# Designing a minibinder against a PepSY domain-containing protein

The target is a PepSY domain-containing protein from Leeuwenhoekiella. Its binding site lies mostly on strands rich in charged residues, and the binder is a 65-residue helical miniprotein.

Target sequence: MKYPILALFITLSCLAHAQNLKQEFEQGIEAKGMPEAAITYLQSLEGTKKRLQYYREQDGERQSFEAKFKLNGEKYSVEFDQTGMLEDIEIIRTQKEMGATLTAVKNYLETSFERHRIEKIQAHYEPKTVFNTANPGIPDAWELIVATKNTENKLERFEMTFDADGNFLKSRKIVRRSYEFLLF

Starting binder: MKTLEEIITDLVFNPLEAVIDVSGLSEEEKAYLRDFLREQIEEDNFDEEEEGWREVYEALLKELE

Here is the predicted structure of the unmutated complex.
Amino acid sequence: MKYPILALFITLSCLAHAQNLKQEFEQGIEAKGMPEAAITYLQSLEGTKKRLQYYREQDGERQSFEAKFKLNGEKYSVEFDQTGMLEDIEIIRTQKEMGATLTAVKNYLETSFERHRIEKIQAHYEPKTVFNTANPGIPDAWELIVATKNTENKLERFEMTFDADGNFLKSRKIVRRSYEFLLF
Amino acid sequence: MKTLEEIITDLVFNPLEAVIDVSGLSEEEKAYLRDFLREQIEEDNFDEEEEGWREVYEALLKELE
């Protein structure tokens, strides 16, 4: 029974790589391309939105919409499902603004990776009917982009989620497609 | 000459010690590098121990613009 076992392992490897090749695409759109419910929600947020941009995102057959803007000096990313229902609010934070929670996150990173660097921090908020832009409060989770060096001295990036207290929840390796890396 | 990937890796881990020469990069590779630098600078996600890193990124961005 030599051939079936080898074929199965090869098939499993190919399926794993095929799944990693699916990429989200983000396309800038005008406000008229946004679901009406998403626009209504965005208008309910108190404060002046600067540099407001809208995006359509495609992940396989799943479509979503996103608004990015600056409000009260903070960079917002607000995501909606294909019907315009709010999915999350994310706000860019610095390491200083993460405060004491950063210690728990850094402890995880230092014990998990020989070399690492935090490249982005987002405070993640679950959907709320009324969002307090003057004081968003404690996030429901933290989402980070973390760069690491692998054993071949190559850069790898991970999207990592930590709970509100900085305990690790999950990570997903960010995989660049070869044509995107070469820009063709 | 270093590749774009090697330059990005140097910027992420050793910007103060690295020798960065962008003259061999295509215009598309330079555009990618400019976007990377702008994002890092705008989001101000520099560690307390990363003194001088912002200034290196800013100087390189100015060279590329």
């Amino acid at each position: 029974m030599k051939y079936p076992i080898l074929a199965l392992f090869i098939t499993l490897s190919c399926l794993a790589h095929a799944q990693n090749l699916k990429q989200e695409f983000e396309q800038g759109i005008e406000a008229k391309g946004m679901p009406e419910a998403a626009i209504t929600y965005l208008q309910s947020l108190e404060g002046t939105k600067k540099r407001l941009q809208y995006y359509r995102e495609q992940d396989g057959e799943r479509q979503s919409f996103e608004a990015k803007f600056k409000l009260n000096g903070e960079k917002y990313s607000v995501e909606f499902d294909q019907t315009g229902m709010l999915e999350d609010i994310e706000i860019i934070r610095t390491q200083k603004e993460m405060g004491a929670t950063l210690t728990a996150v850094k402890n995880y990173l230092e014990t998990s990776f020989e070399r690492h660097r935090i490249e982005k921090i987002q405070a993640h908020y679950e959907p709320k009917t009324v969002f307090n832009t003057a004081n968003p409060g404690i996030p429901d989770a933290w989402e980070l982009i973390v760069a690491t060096k692998n054993t071949e001295n190559k850069l790898e990036r991970f999207e990592m989620t930590f709970d509100a207290d900085g305990n690790f929840l999950k990570s997903r390796k960010i995989v660049r497609r070869s044509y995107e890396f070469l820009l063709f | 000459m270093k590749t774009l990937e090697e330059i990005i890796t140097d910027l992420v881990f050793n910007p103060l010690e690295a020798v960065i020469d962008v003259s061999g990069l295509s215009e598309e590779e330079k555009a990618y590098l400019r976007d990377f630098l702008r994002e890092q600078i705008e989001e101000d996600n520099f560690d307390e121990e990363e003194e001088g890193w912002r200034e290196v990124y800013e100087a390189l961005l100015k060279e590329l613009e």

Every structure and effect described here is a model's prediction, untested by experiment. Each step edits the parent sequence, the best design so far, and is compared with it.

## Helix 1 and its partners across the strands

Binder F13, in helix 1, lies against target R115, H116, A147, T148, K149 and L155, while W53, in helix 3, rests on target R117. What do F13W and W53Y do together? The variant is predicted to bind much more weakly and is dropped. W13 keeps the same neighbours and adds target R117, but Y53 hardly reaches that arginine, and helix 2 trades away salt bridges to target K75 and K120. Neither edit can be blamed individually.

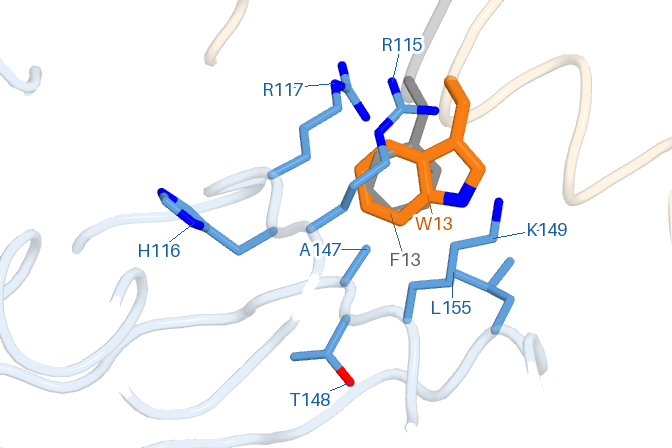
F13W beside target R115, H116, R117, K149 and L155, with the old side chain gray, the new one orange and target residues blue. Only one of the repeated predictions is pictured each time, with dashes for its possible hydrogen bonds; a bond that most other predictions lack is treated as absent in the text.

Binder E43, in helix 2, forms salt bridges with target K75 and K120 and touches I92. What if E43A accompanies W53Y? This pair is predicted to strengthen binding and enters the parent sequence. A43 sits against target K120, Y53 stays on R117, and binder Y32 and F36 now meet target R176 and R157. A small side chain may let helix 2 settle better, though the edits are not separated here.

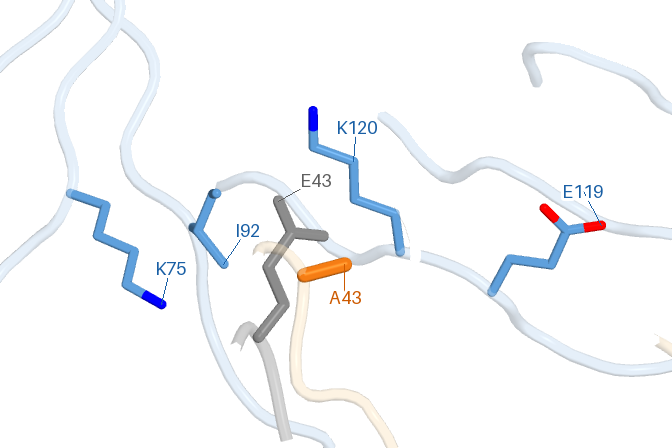
E43A with target K75, I92, E119 and K120.

With F13 on its patch around target A147 and A43 against target K120, how does the polar pair F13Q and A43S fare? It is predicted to be strongly deleterious, and the model finds no reliable placement for the binder. Losing the ring probably removes much nonpolar contact, although the serine may contribute. Both edits are discarded.

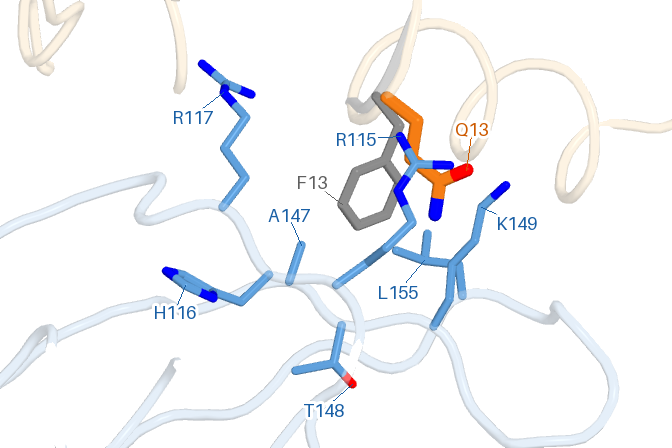
F13Q, with the variant laid onto the earlier design's pose, beside target R115, H116, A147 and K149.

Binder T9, a helical turn from F13, touches target L155. Does removing a methyl group with T9S matter? The design is predicted to bind more tightly, so S9 is carried forward. Serine keeps the L155 contact and hydrogen-bonds to target K149, while F13 gains contact with target R117. The smaller residue may give helix 1 room to seat itself.

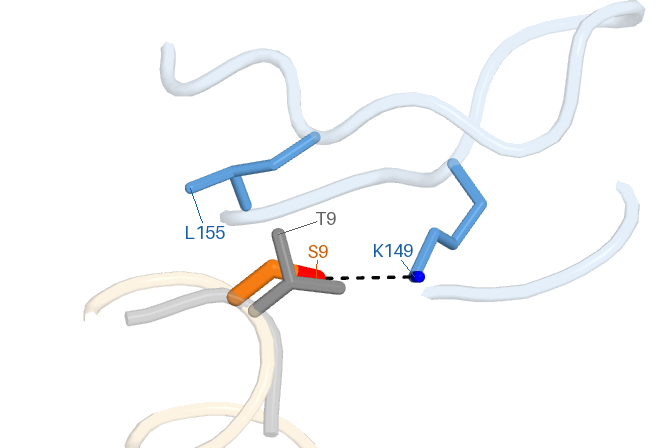
T9S with target K149 and L155.

## Helix 2, the loop and the target's arginines

Binder E39, in helix 2, only grazes target R157, and F46, in the following loop, only grazes target R117. What comes of E39D with F46W? The step is predicted to be neutral, and the parent sequence stands. D39 has no lasting target contact and W46 remains at the fringe, which suggests that neither edit engages the site.

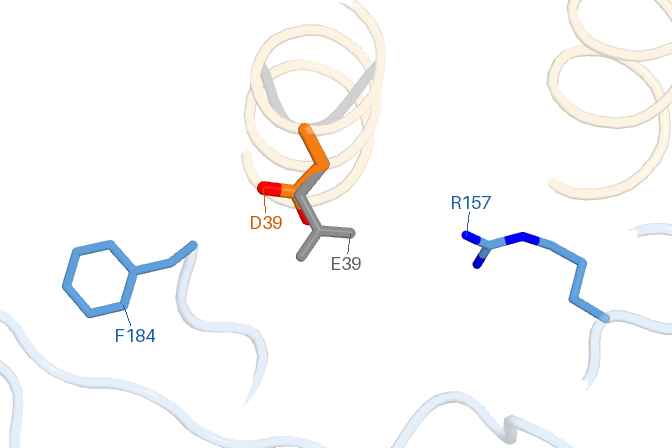
E39D with target R157 and F184.

Binder F36, in helix 2, leans on target R157, and Y57, in helix 3, hydrogen-bonds to target R117. How do F36Y and Y57E change things? Together they are predicted to weaken binding greatly and are set aside. Y36 adds a hydrogen bond to target E119, but E57 scarcely reaches R117, which also loses its contacts with binder F13 and Q40. The new bond may be poor compensation for this loosening.

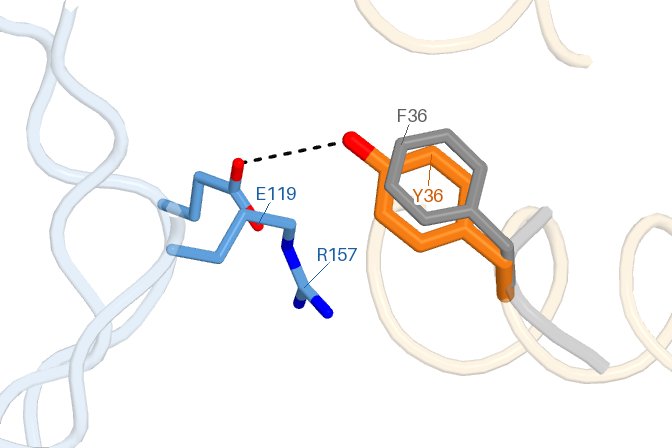
F36Y with target E119 and R157.

In the loop, binder E50 lies along target R117 and forms a salt bridge with it. What does E50S do? Predicted binding is essentially unchanged, and the edit is not kept. Serine gives up the bridge, while binder V12 gains a backbone hydrogen bond to R117 and D47 bonds to target Q95. These may compensate, or the bridge may be worth little because water competes for both charges.

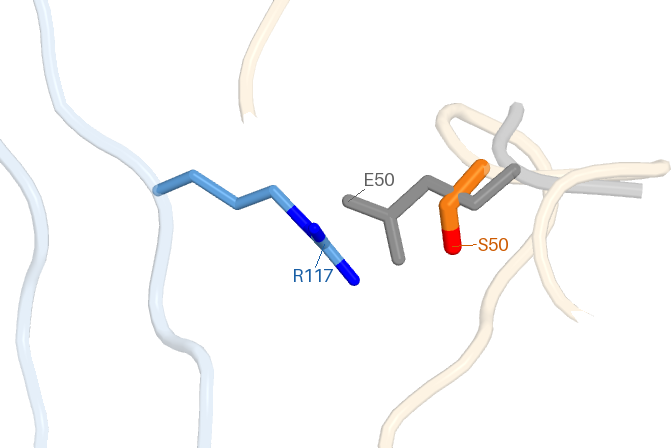
E50S with target R117.

## The face of helix 1

Binder I8 touches target L155, and V12 touches target R117. What happens when both become charged, through I8D and V12R? The variant is predicted to bind more weakly and is dropped. R12 forms a salt bridge with target E119 but comes close to the positive R157, and D8 places a carboxylate against L155. Repulsion and charge on a nonpolar surface are both plausible costs.

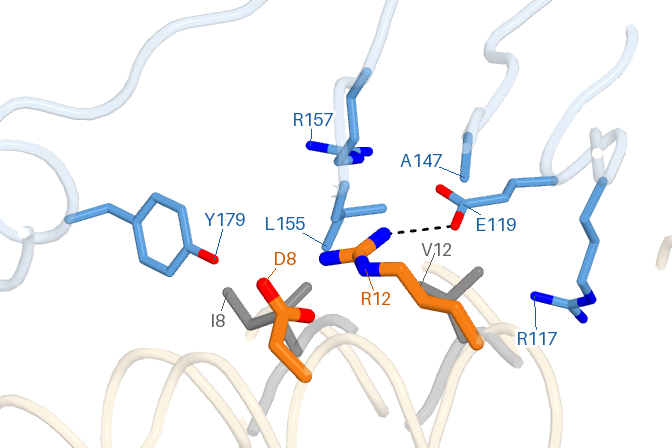
V12R and I8D with target R117, E119, L155 and R157.

Binder F13 spans target R115 to R117, A147 to K149, and L155. With positive residues so near, how does F13E fare? It is predicted to be strongly deleterious, leaving no dependable bound arrangement, so F13 stays. This single edit suggests that the patch needs a broad ring against its nonpolar atoms, including the arginine and lysine stems, more than an opposite charge.

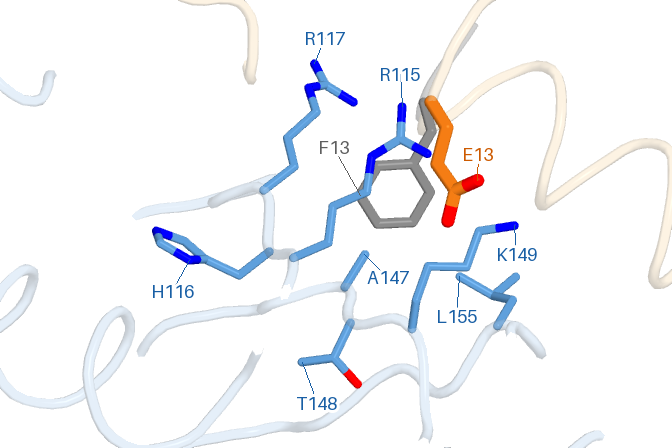
F13E, with the variant laid onto the earlier design's pose, beside target R115, R117, K149 and L155.

## The loop and the edges of the site

Binder F46 is only marginally in contact with target R117. What follows from shrinking it with F46V? The edit is predicted to be neutral and is not adopted. V46 touches target I118, E119 and I121 and makes a backbone hydrogen bond with Q95, but binder F13 loses its bond to target R115 and its contact with L155. Gains and losses seem to cancel.

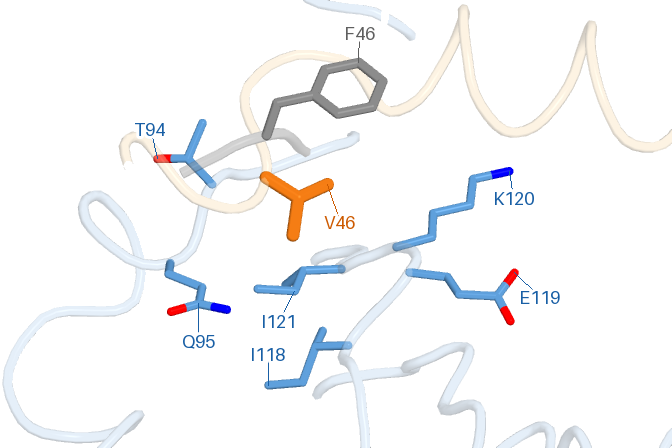
F46V, with the old binder laid onto the new pose, beside target Q95, I118, E119 and I121.

Binder L4, early in helix 1, rests against target R176, and F36 against target R157. What if both gain hydroxyls, through L4S and F36Y? The pair is predicted to weaken binding greatly and is discarded. S4 hydrogen-bonds to target R176 and Y36 to E119, yet binder F13, Y53 and Y57 all lose contact with target R117. Since R117 loosens in both F36Y variants, the tyrosine may shift the binder, though it is never tried alone.

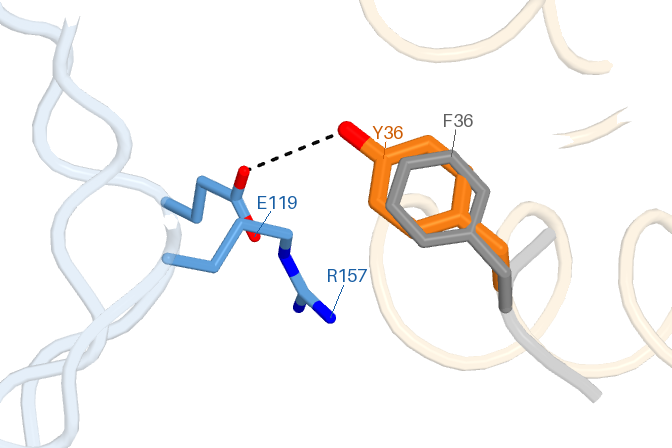
F36Y with target E119 and R157.

Binder E42, in helix 2, touches target I92 and makes a backbone hydrogen bond to K75, while F13 occupies its patch around target A147. What do F13W and E42W do together? They are predicted to be beneficial, and both join the parent sequence. W42 keeps the old contacts and spreads over target F69, K70 and K75. W13 covers the same residues as F13, and binder S9 loses its bond to target K149. The added surface at position 42 is a plausible reason, but neither edit is isolated, and the contacts do not explain why W13 fared so differently in the first step.

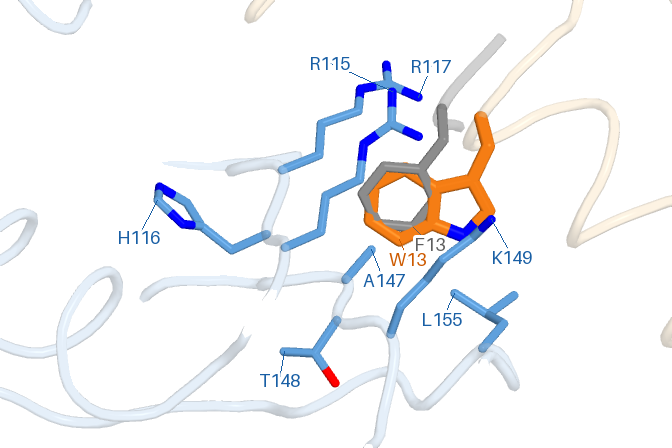
F13W with target R115, H116, R117, A147, K149 and L155.

## Around target R117 and E119

Binder V12 touches target L155 and makes a backbone hydrogen bond to R117, while E28, in helix 2, just brushes target R177. Do V12I and E28Q make a difference? Binding is predicted to stay about the same, so neither is kept. I12 extends to target A147 and R157, Q28 meets target Y179, and binder Y32 loses contact with target E24. Such modest changes apparently add little overall.

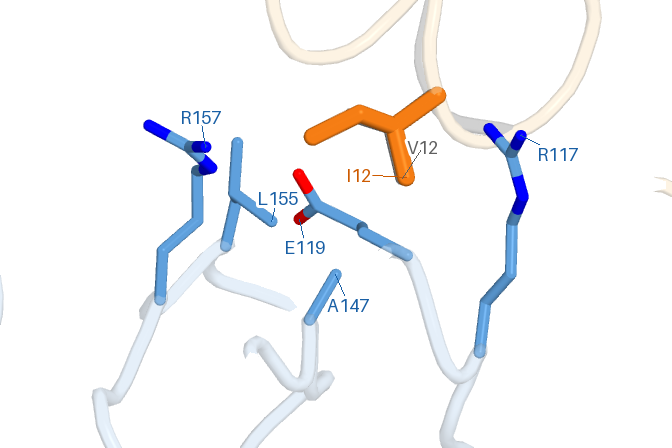
V12I with target R117, A147, L155 and R157.

Binder Q40, in helix 2, hydrogen-bonds to target R117 and E119, and loop residue D44 lies at the edge of target K75. How does the positive pair Q40K and D44R fare? The design is predicted to bind much more weakly and is dropped. K40 loses both bonds, R44 sits near the like charge of K75, and binder Y53 and Y57 leave target R117. Broken bonds and repulsion may both contribute.

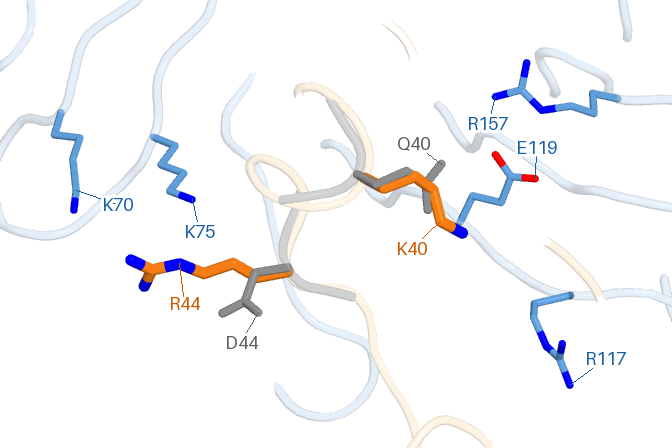
Q40K and D44R with target K75, R117 and E119.

Binder Y53 lies against target R117. What does restoring tryptophan with Y53W do? It is predicted to be neutral, and Y53 remains. W53 still covers the arginine, although binder V12 and Y57 lose their hydrogen bonds to it. Either ring seems acceptable here, hinting that E43A drove the earlier gain, albeit in a different background.

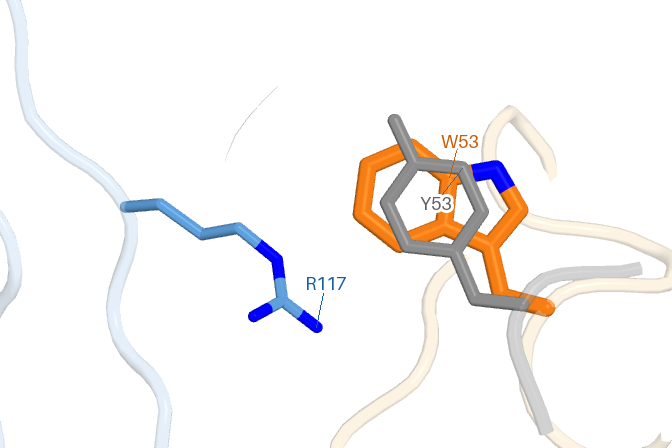
Y53W with target R117.

## What this target wants from a binder

The best design carries T9S, F13W, E42W, E43A and W53Y. It is predicted to bind much more tightly than the starting binder, with a confidently modelled interface.

Final binder: MKTLEEIISDLVWNPLEAVIDVSGLSEEEKAYLRDFLREQIWADNFDEEEEGYREVYEALLKELE

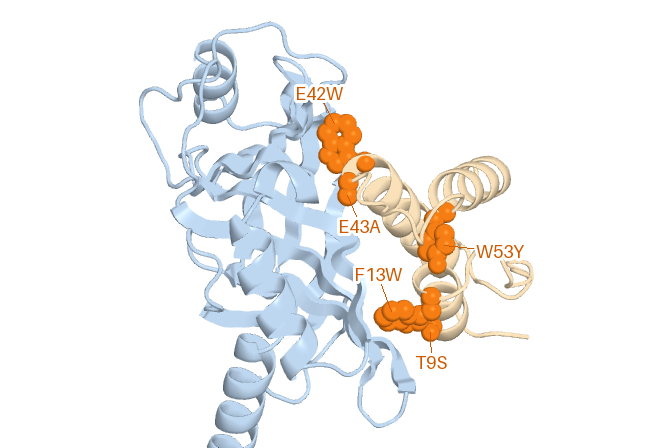
The whole final complex, with the target pale blue, the binder pale orange and side chains that differ from the start as orange spheres.

The predictions favor an aromatic ring at binder position 13, covering the patch from target R115 to L155, with a small serine at position 9. In helix 2 they favor tryptophan at 42 against target F69, K70, K75 and I92, and alanine at 43 beside target K120, though each arrived with another edit. They also favor keeping target R117 surrounded by binder Q40, a ring at 53 and Y57. Binder positions 46 and 50 appear more forgiving.

The clearest thing to avoid is replacing the ring at position 13 with a charged or polar side chain. On the evidence of paired edits, the predictions also disfavor tyrosine in place of F36, charges at 8 and 12, and positive residues at 40 and 44. Despite this site's many charges, an extra salt bridge or hydrogen bond does not reliably improve predicted binding, especially when it disturbs the packing around it.